Designing a minibinder against a bacterial DUF1499 protein

The target is a bacterial protein containing a DUF1499 domain, and the sequence used here may be just one domain of it.

Target sequence: MGACPAAPKCVSSDENRPAHKVSPFEIVVPAAEAWRIVRSLVSDLPRTQIVTATSDYIHAECSSRIFGFIDDLELHLRASQGIIAVRSVARLGYSDLGVNRRRVERLRALLRGRGVIK

Starting binder, a 64-residue minibinder: FSKLIRELIRSGFAAVDKAKSDKKAYEELLKTFEKLLKEMEETEADEDDITEVRRMHSYLLSLQ

Co-folded model of the target and the binder:
């Protein structure tokens, strides 16, 4: 997954800068099972369309309800490390007012509720 | 959804163009967003919708 732009509109588990950093999802079930559940949850997110999905990568476009801001959500299964890496970034504007961080943390809560991650 | 929100959705690029080229129109658009935000907070609108309107308001401010 690519690096975050400098603007405060992107979070990634691959980032080290605190303004952009989120924790990766730490898997507690077999990786293939986690991935299947992750793909299902992402496809069920409101206004979310998966545009690319492979055995270890998902790119989804997340639309806002009123004005149609598009944010990009990316997930990468890193089975050898026992994690799913995540990146969420706004296309327009300078600041996303924390929308992308909240998206990642809402997904974390869903995955935790399913017993898939720590 | 108020009539104003629907108009802004349909005229999004036009509203941005007006902000760049017409100071009075830009100020009126900003006032409209401020009024919309007050109404949304008073009627306890969905927090995600309030955030989205704030996000658009912030974007418009950055253009001037």
């Amino acid at each position: 997954m690519g690096a975050c732009p400098a603007a405060p509109k992107c979070v990634s588990s691959d980032e080290n800068r605190p303004a952009h950093k989120v924790s990766p999802f730490e898997i507690v079930v077999p990786a293939a099972e986690a991935w299947r559940i992750v793909r299902s949850l992402v496809s069920d997110l409101p206004r979310t369309q998966i545009v690319t999905a492979t055995s270890d990568y998902i790119h989804a476009e997340c639309s806002s309800r009123i004005f149609g801001f598009i944010d990009d959500l990316e997930l990468h299964l890193r089975a050898s490390q026992g994690i799913i890496a995540v990146r969420s970034v706004a296309r327009l504007g300078y600041s996303d007012l924390g929308v992308n961080r909240r998206r990642v943390e809402r997904l974390r809560a869903l995955l935790r509720g399913r017993g898939v991650i720590k | 959804f108020s009539k104003l929100i629907r108009e802004l959705i349909r005229s999004g690029f036009a509203a941005v163009d007006k902000a760049k080229s017409d100071k009075k129109a830009y100020e009126e658009l900003l006032k409209t967003f401020e009024k919309l935000l007050k109404e949304m907070e008073e009627t306890e609108a969905d927090e995600d919708d309030i955030t989205e309107v704030r996000r658009m308001h912030s974007y418009l401010l950055s253009l001037q």

The target's site includes a loop carrying R65, I66 and F67, flanked by strand residues S64 and G68 to D71. Nearby lie a stretch from A90 to L97 and a helix bearing V99, R102 and R106. Below, residues numbered 64 or higher are the target's, and lower numbers are the binder's.

All structures and outcomes here are computed predictions, with no laboratory measurement behind them. Each step is made on the best design so far and compared with it, and its replacements are kept only if it comes out ahead.

What does I5F/V53A do to the starting design? The binder's I5, in a loop near the start of the chain, has no steady target contact, while V53 in helix 3 grazes the target's I66 and F67. The pair comes out behind in the prediction. F5 reaches I66, but A53 only brushes F67, and I9 loses its contact with F67. Thinner cover over this exposed aromatic ring may be the cost.

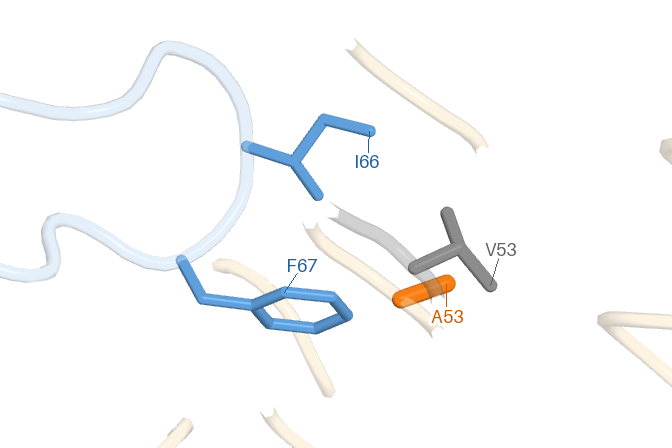
V53A beside the target's I66 and F67, with the old side chain gray, the new one orange and target residues blue. In every panel, a dashed line is a polar contact in that particular model; the description keeps to bonds found in a majority of the models.

How does F13Q fare? F13 sits in helix 1 and makes no lasting contact with the target. The variant is expected to be a weaker binder. Q13 makes none either; I5 and V53 settle against F67 while I9 leaves I66. These small shifts do not explain the loss.

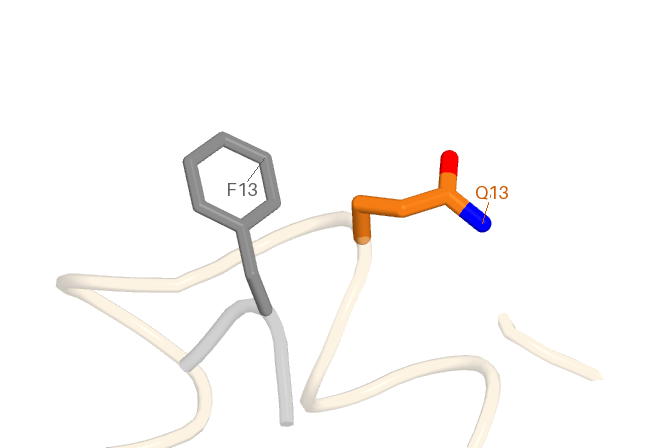
F13Q, with the old binder laid onto the new pose and no target residue close enough to draw.

What comes of F33L/E52D/S58Q? F33 in helix 2 rests on the target's F67. In helix 3, S58 has no steady contact, while E52 hydrogen bonds to S64 and the backbone of R65, I66 and F67, and also touches F69. This step is a predicted gain and becomes the best design so far. L33 still meets F67, D52 keeps the hydrogen bonds without touching F69, and Q58 adds one to the S95 backbone. The shorter aspartate may hold the target's loop more snugly, though the credit cannot be divided among the replacements.

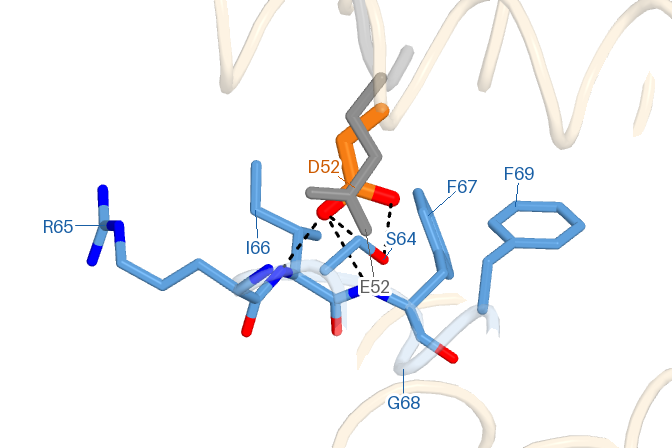
E52D next to the target's S64 through F69.

What happens with F13N/R54I/R55K? F13 now lies against the target's F69 and L92. In helix 3, R54 skims L97, and R55 rests on F69 and L97 while forming a salt bridge with D71. The prediction is essentially unchanged. N13 hydrogen bonds to the F67 backbone, I54 leans on L97, and K55 trades the salt bridge for a hydrogen bond to the L92 backbone. New contacts may offset lost ones, and nothing is kept.

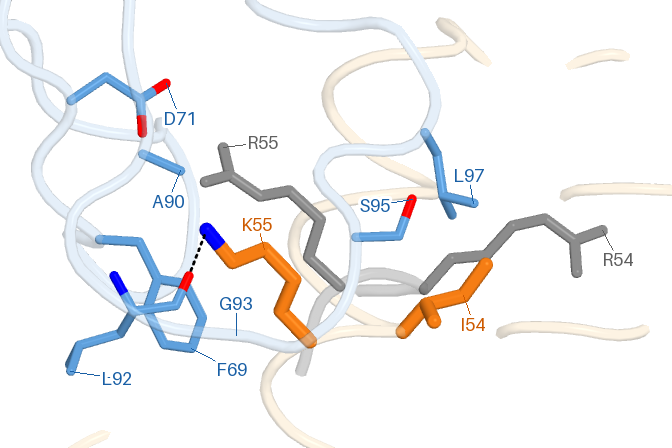
R55K and R54I near the target's F69, D71, L92 and L97.

Where does E7A/F13Y/T51E lead? The binder's loop residue E7 has no steady partner, F13 touches F69 and L92, and T51 in helix 3 sits against L97. Together the replacements are predicted to destabilize the complex. Y13 shifts to F67 and the G68 backbone, E51 forms a salt bridge with R102, and Q58 loses its bond to S95. The new polar contacts may not repay the lost hydrophobic packing.

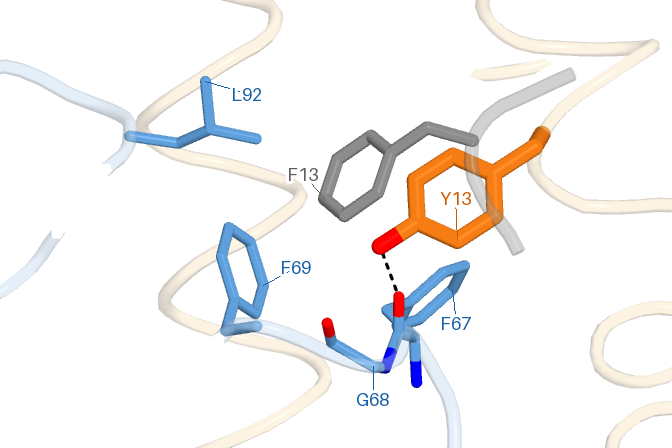
F13Y with the target's F67, G68, F69 and L92.

What about D49S/D52Q/R55Y, all in helix 3? D49 pairs with the target's R65 and touches I66, D52 bonds to S64 and the adjoining loop backbone, and R55 pairs with D71 while lying on F69 and L97. The predicted loss is large. The binder can no longer be placed with confidence, so no new contacts can be read. Removing these charged anchors together is a plausible cause.

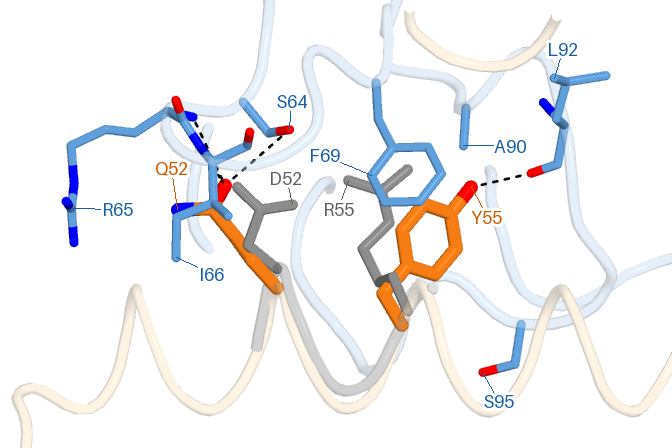
D52Q and R55Y near the target's S64, R65, I66, F69 and L92.

How does R54K compare? The binder's R54 makes only glancing contact with the target's L97. The variant comes out level in the prediction and is set aside. K54 lies more fully against L97, but one long, positive side chain seems to serve as well as another here.

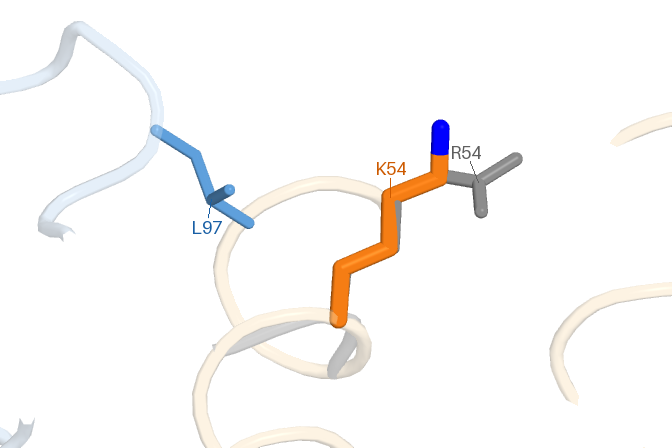
R54K beside the target's L97.

What is the effect of L33V/D48F? L33 touches F67, and D48 in helix 3 forms a salt bridge with the target's R106. Predicted binding stays about the same. V33 still reaches F67, while F48 gives up the salt bridge and lies on V99 and R102. Packing against the target's helix may substitute for the charge pair, but the earlier design stays.

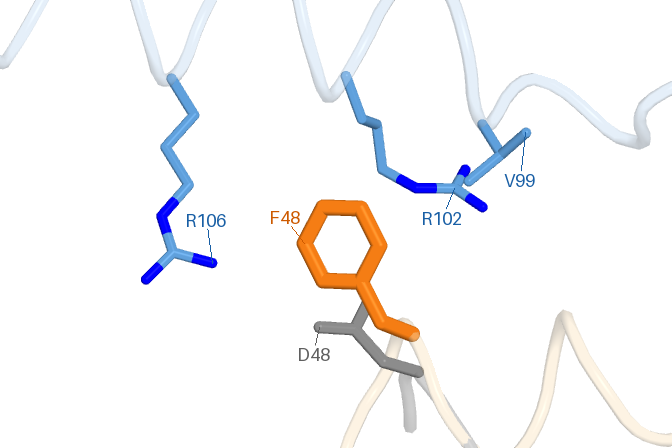
D48F with the target's V99, R102 and R106.

What follows from D52E/Y59E? D52 holds S64 and the backbone of R65 to F67, while Y59 in helix 3 just brushes G93. This design is expected to be a weaker binder. E52 keeps the hydrogen bonds and touches F69 again, and E59 meets G93 and bonds to the Y94 backbone. The added contacts do not account for a loss. Glutamate may be too long at 52, though Y59E could also be responsible.

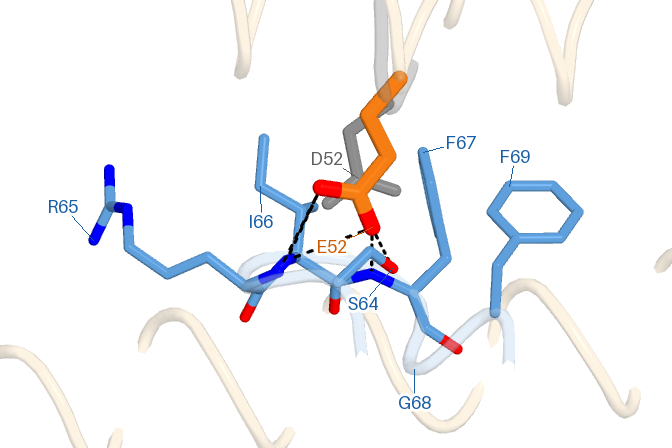
D52E against the target's S64 through F69.

What does R55P do? The binder's R55 lies across F69 and L97 and pairs with D71. The variant falls far behind in the prediction, and no reliable bound arrangement emerges. Proline removes those side-chain contacts and lacks the backbone NH that a helix needs, so it probably distorts helix 3, which carries much of the interface.

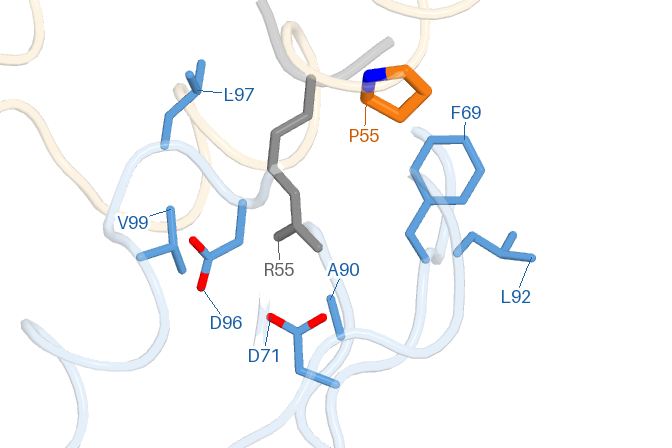
R55P near the target's F69, D71 and L97.

And I9G? I9, in the binder's early loop, rests on the target's I66. The replacement is predicted to stabilize the complex and is carried forward in the new best design so far. G9 only grazes I66 and F67, but I5 now reaches I66 and F13 reaches F67, while D52 packs less against F67. Small, flexible glycine may let the binder's loop settle more comfortably around the target's.

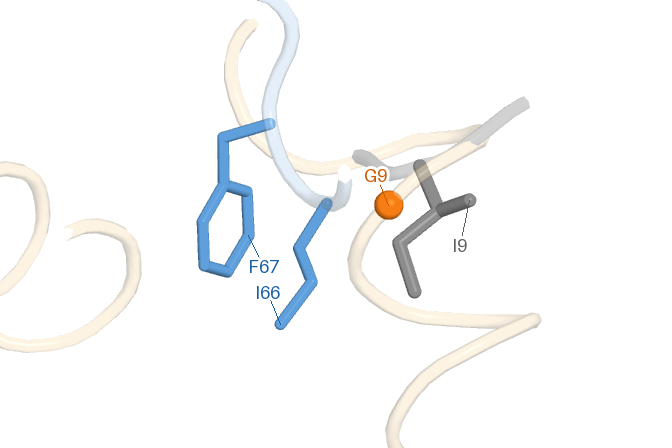
I9G beside the target's I66 and F67.

What does E7A do by itself? The binder's E7 still has no steady contact with the target. There is no real predicted gain or loss, so E7 stays. A7 finds no partner either, which fits a side chain that plays little part in this pose.

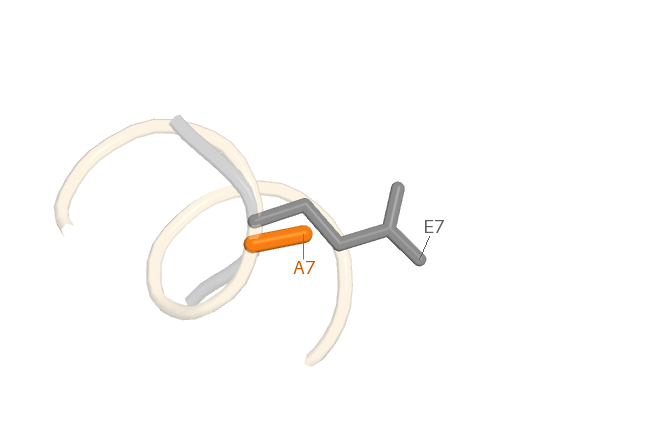
E7A, with no target residue near enough to be drawn.

How does V53Y/R55K/Q58Y turn out? V53 touches F67, R55 contacts F69, L97 and D71, and Q58 bonds to the S95 backbone. The result is expected to be a much weaker binder. Y53 covers I66 and F67, K55 stays on F69 and L97, and Y58 moves to L97. However, the bond to S95 is gone, as are the salt bridges to D71 and, from D48, to R106. Since R55K was tolerated in an earlier combination, the bulky tyrosines may be pushing helix 3 out of position.

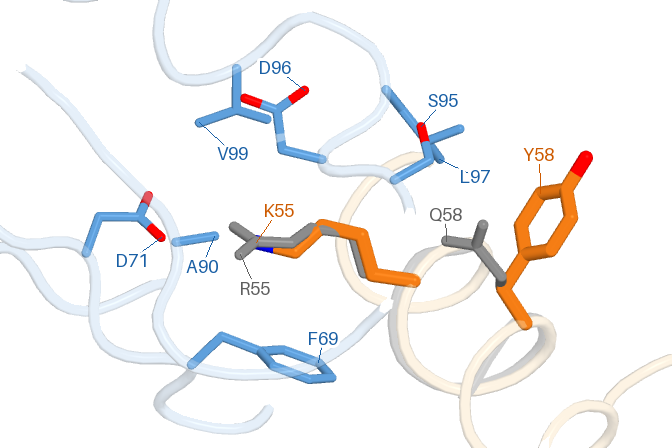
R55K and Q58Y near the target's F69, D71, S95 and L97.

What comes of G9P/D52E? G9 lightly touches I66 and F67, and D52 bonds to S64 and the target's loop backbone. The prediction shows a large loss. P9 only skims I66, E52 keeps the hydrogen bonds and spreads onto F67 and F69, and F13 loses F67. Proline may stiffen a binder loop that benefits from freedom, and glutamate again accompanies a loss, but their effects cannot be separated.

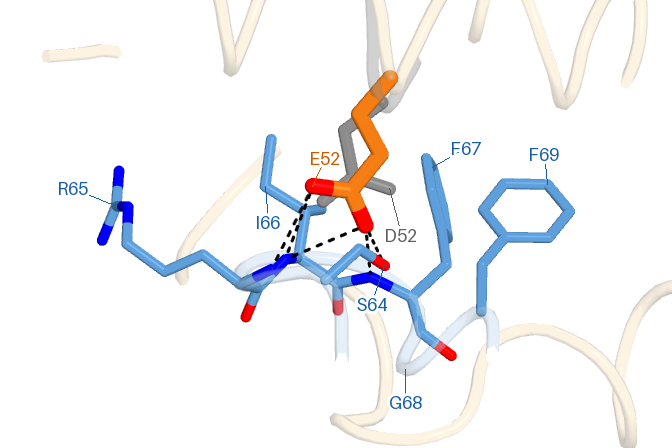
D52E with the target's S64 through F69.

What happens with F13E/D52L/M56I? F13 touches F67, F69 and L92, D52 bonds to the target's loop, and M56 in helix 3 lies on F67 and F69. The combination is predicted to destabilize the complex severely. E13 has no steady contact, and I56 keeps the aromatic partners and adds I66. L52 fills the space by the loop but makes no hydrogen bonds. Covering backbone NH groups without offering them an acceptor is a likely part of the cost.

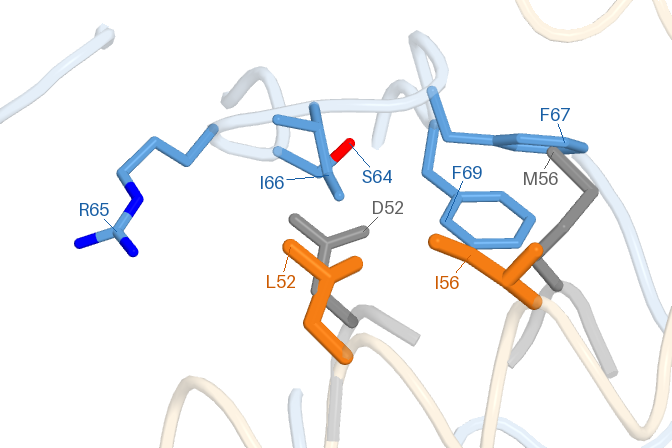
D52L and M56I against the target's S64, R65, I66, F67 and F69.

Where does R55Q/M56H/Y59E leave the design? R55 pairs with D71 and lies on F69 and L97, M56 covers F67 and F69, and Y59 grazes L92 and G93. It comes out far behind in the prediction. Q55 keeps the packing and adds D96 but has no salt bridge, H56 meets the same rings as methionine did, and E59 hardly reaches G93. F13 also loses F67 and L92. A more polar surface probably suits this hydrophobic patch poorly.

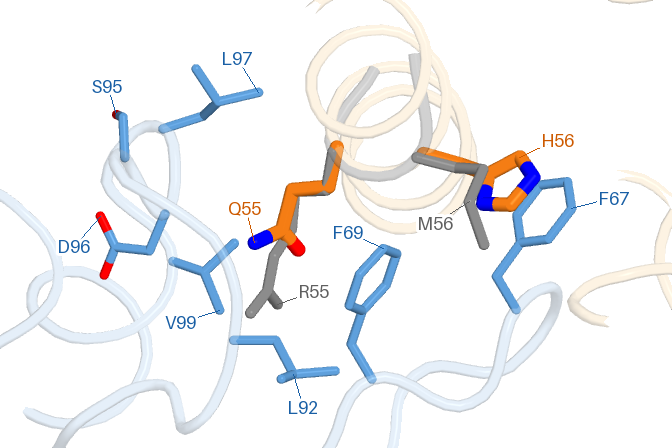
R55Q and M56H near the target's F67, F69, D96 and L97.

What does R54K do now that G9 is in place? The binder's R54 again just skims the target's L97. Predicted binding is about the same, and the replacement is not kept. K54 rests on L97 and L33 regains F67, apparently too little to matter.

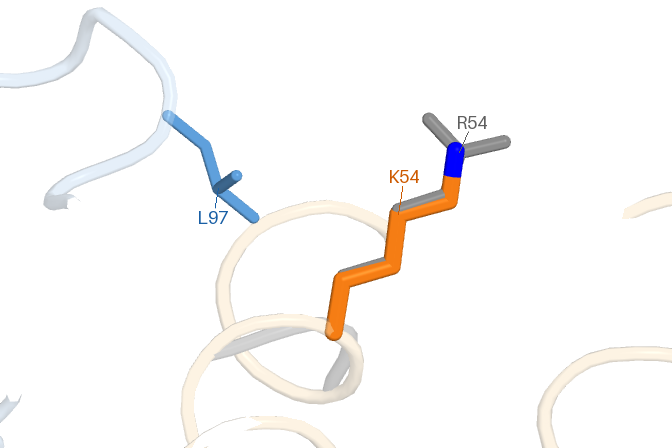
R54K next to the target's L97.

How does I5T/F13Q fare? I5 lies on the target's I66, and F13 on F67, F69 and L92. The pair comes out ahead in the prediction and is kept. Neither T5 nor Q13 has a steady target contact, and L8 leaves F67. Instead, the backbone of the binder's R6 hydrogen bonds to R91, and E7 touches R91 and pairs backbone to backbone with I70. Shedding hydrophobic bulk may let the binder's loop lie along the target's strand. F13Q alone was a predicted loss in the starting design, so its effect may depend on the changes around it.

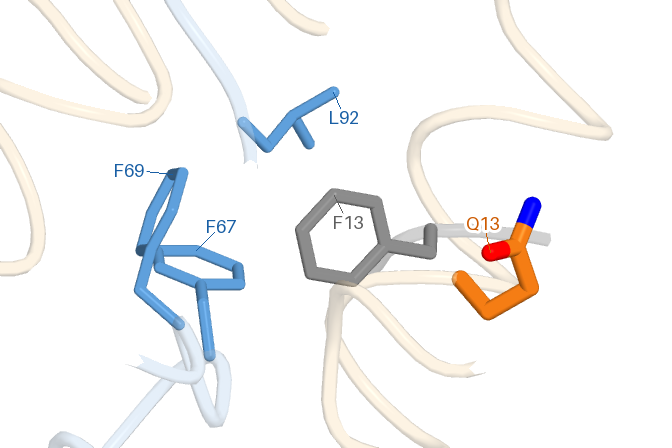
F13Q with the target's F67, F69 and L92.

The best design overall carries I5T/I9G/F13Q/F33L/E52D/S58Q. It is expected to be a much stronger binder than the starting design, and its interface is predicted with confidence.

Final sequence: FSKLTRELGRSGQAAVDKAKSDKKAYEELLKTLEKLLKEMEETEADEDDITDVRRMHQYLLSLQ

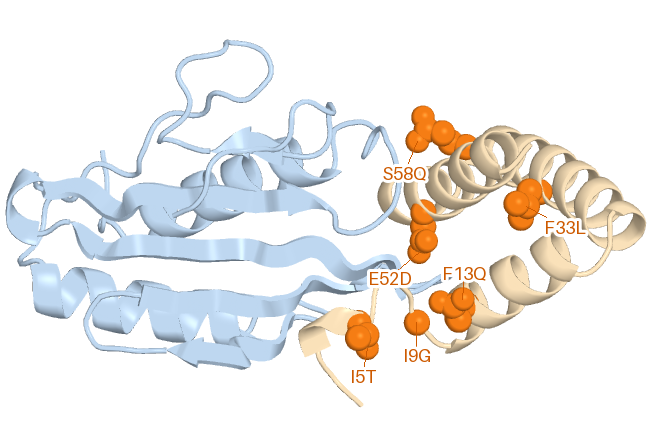
The whole final complex, with the target pale blue, the binder pale orange and side chains that differ from the start shown as orange spheres.

For this target, the predictions favor a helix that grips the S64 to F67 loop with a short acidic side chain. The binder's D52 supplies it, and every design with glutamate restored, or with glutamine or leucine there, falls behind, though always alongside other replacements. Around it, the binder's L33, V53 and M56 give hydrophobic cover to F67, with M56 also on F69. R55 lies across F69 and L97 and pairs with D71, D49 pairs with R65, and Q58 bonds to the S95 backbone. Positions 48 and 54 appear more forgiving.

The predictions also favor a flexible early loop that offers its backbone to the target. In the final model, the binder's E7 bonds in this way to I70, G9 to F67 and G68, and G12 to F67, while L8 rests on F69 and L92. They disfavor proline at 55 and, judging only from combined replacements, proline at 9, tyrosines at 53 and 58, and a more polar face at 56 and 59. Added contacts alone often bring no predicted gain, especially when existing hydrogen bonds or hydrophobic cover are given up for them.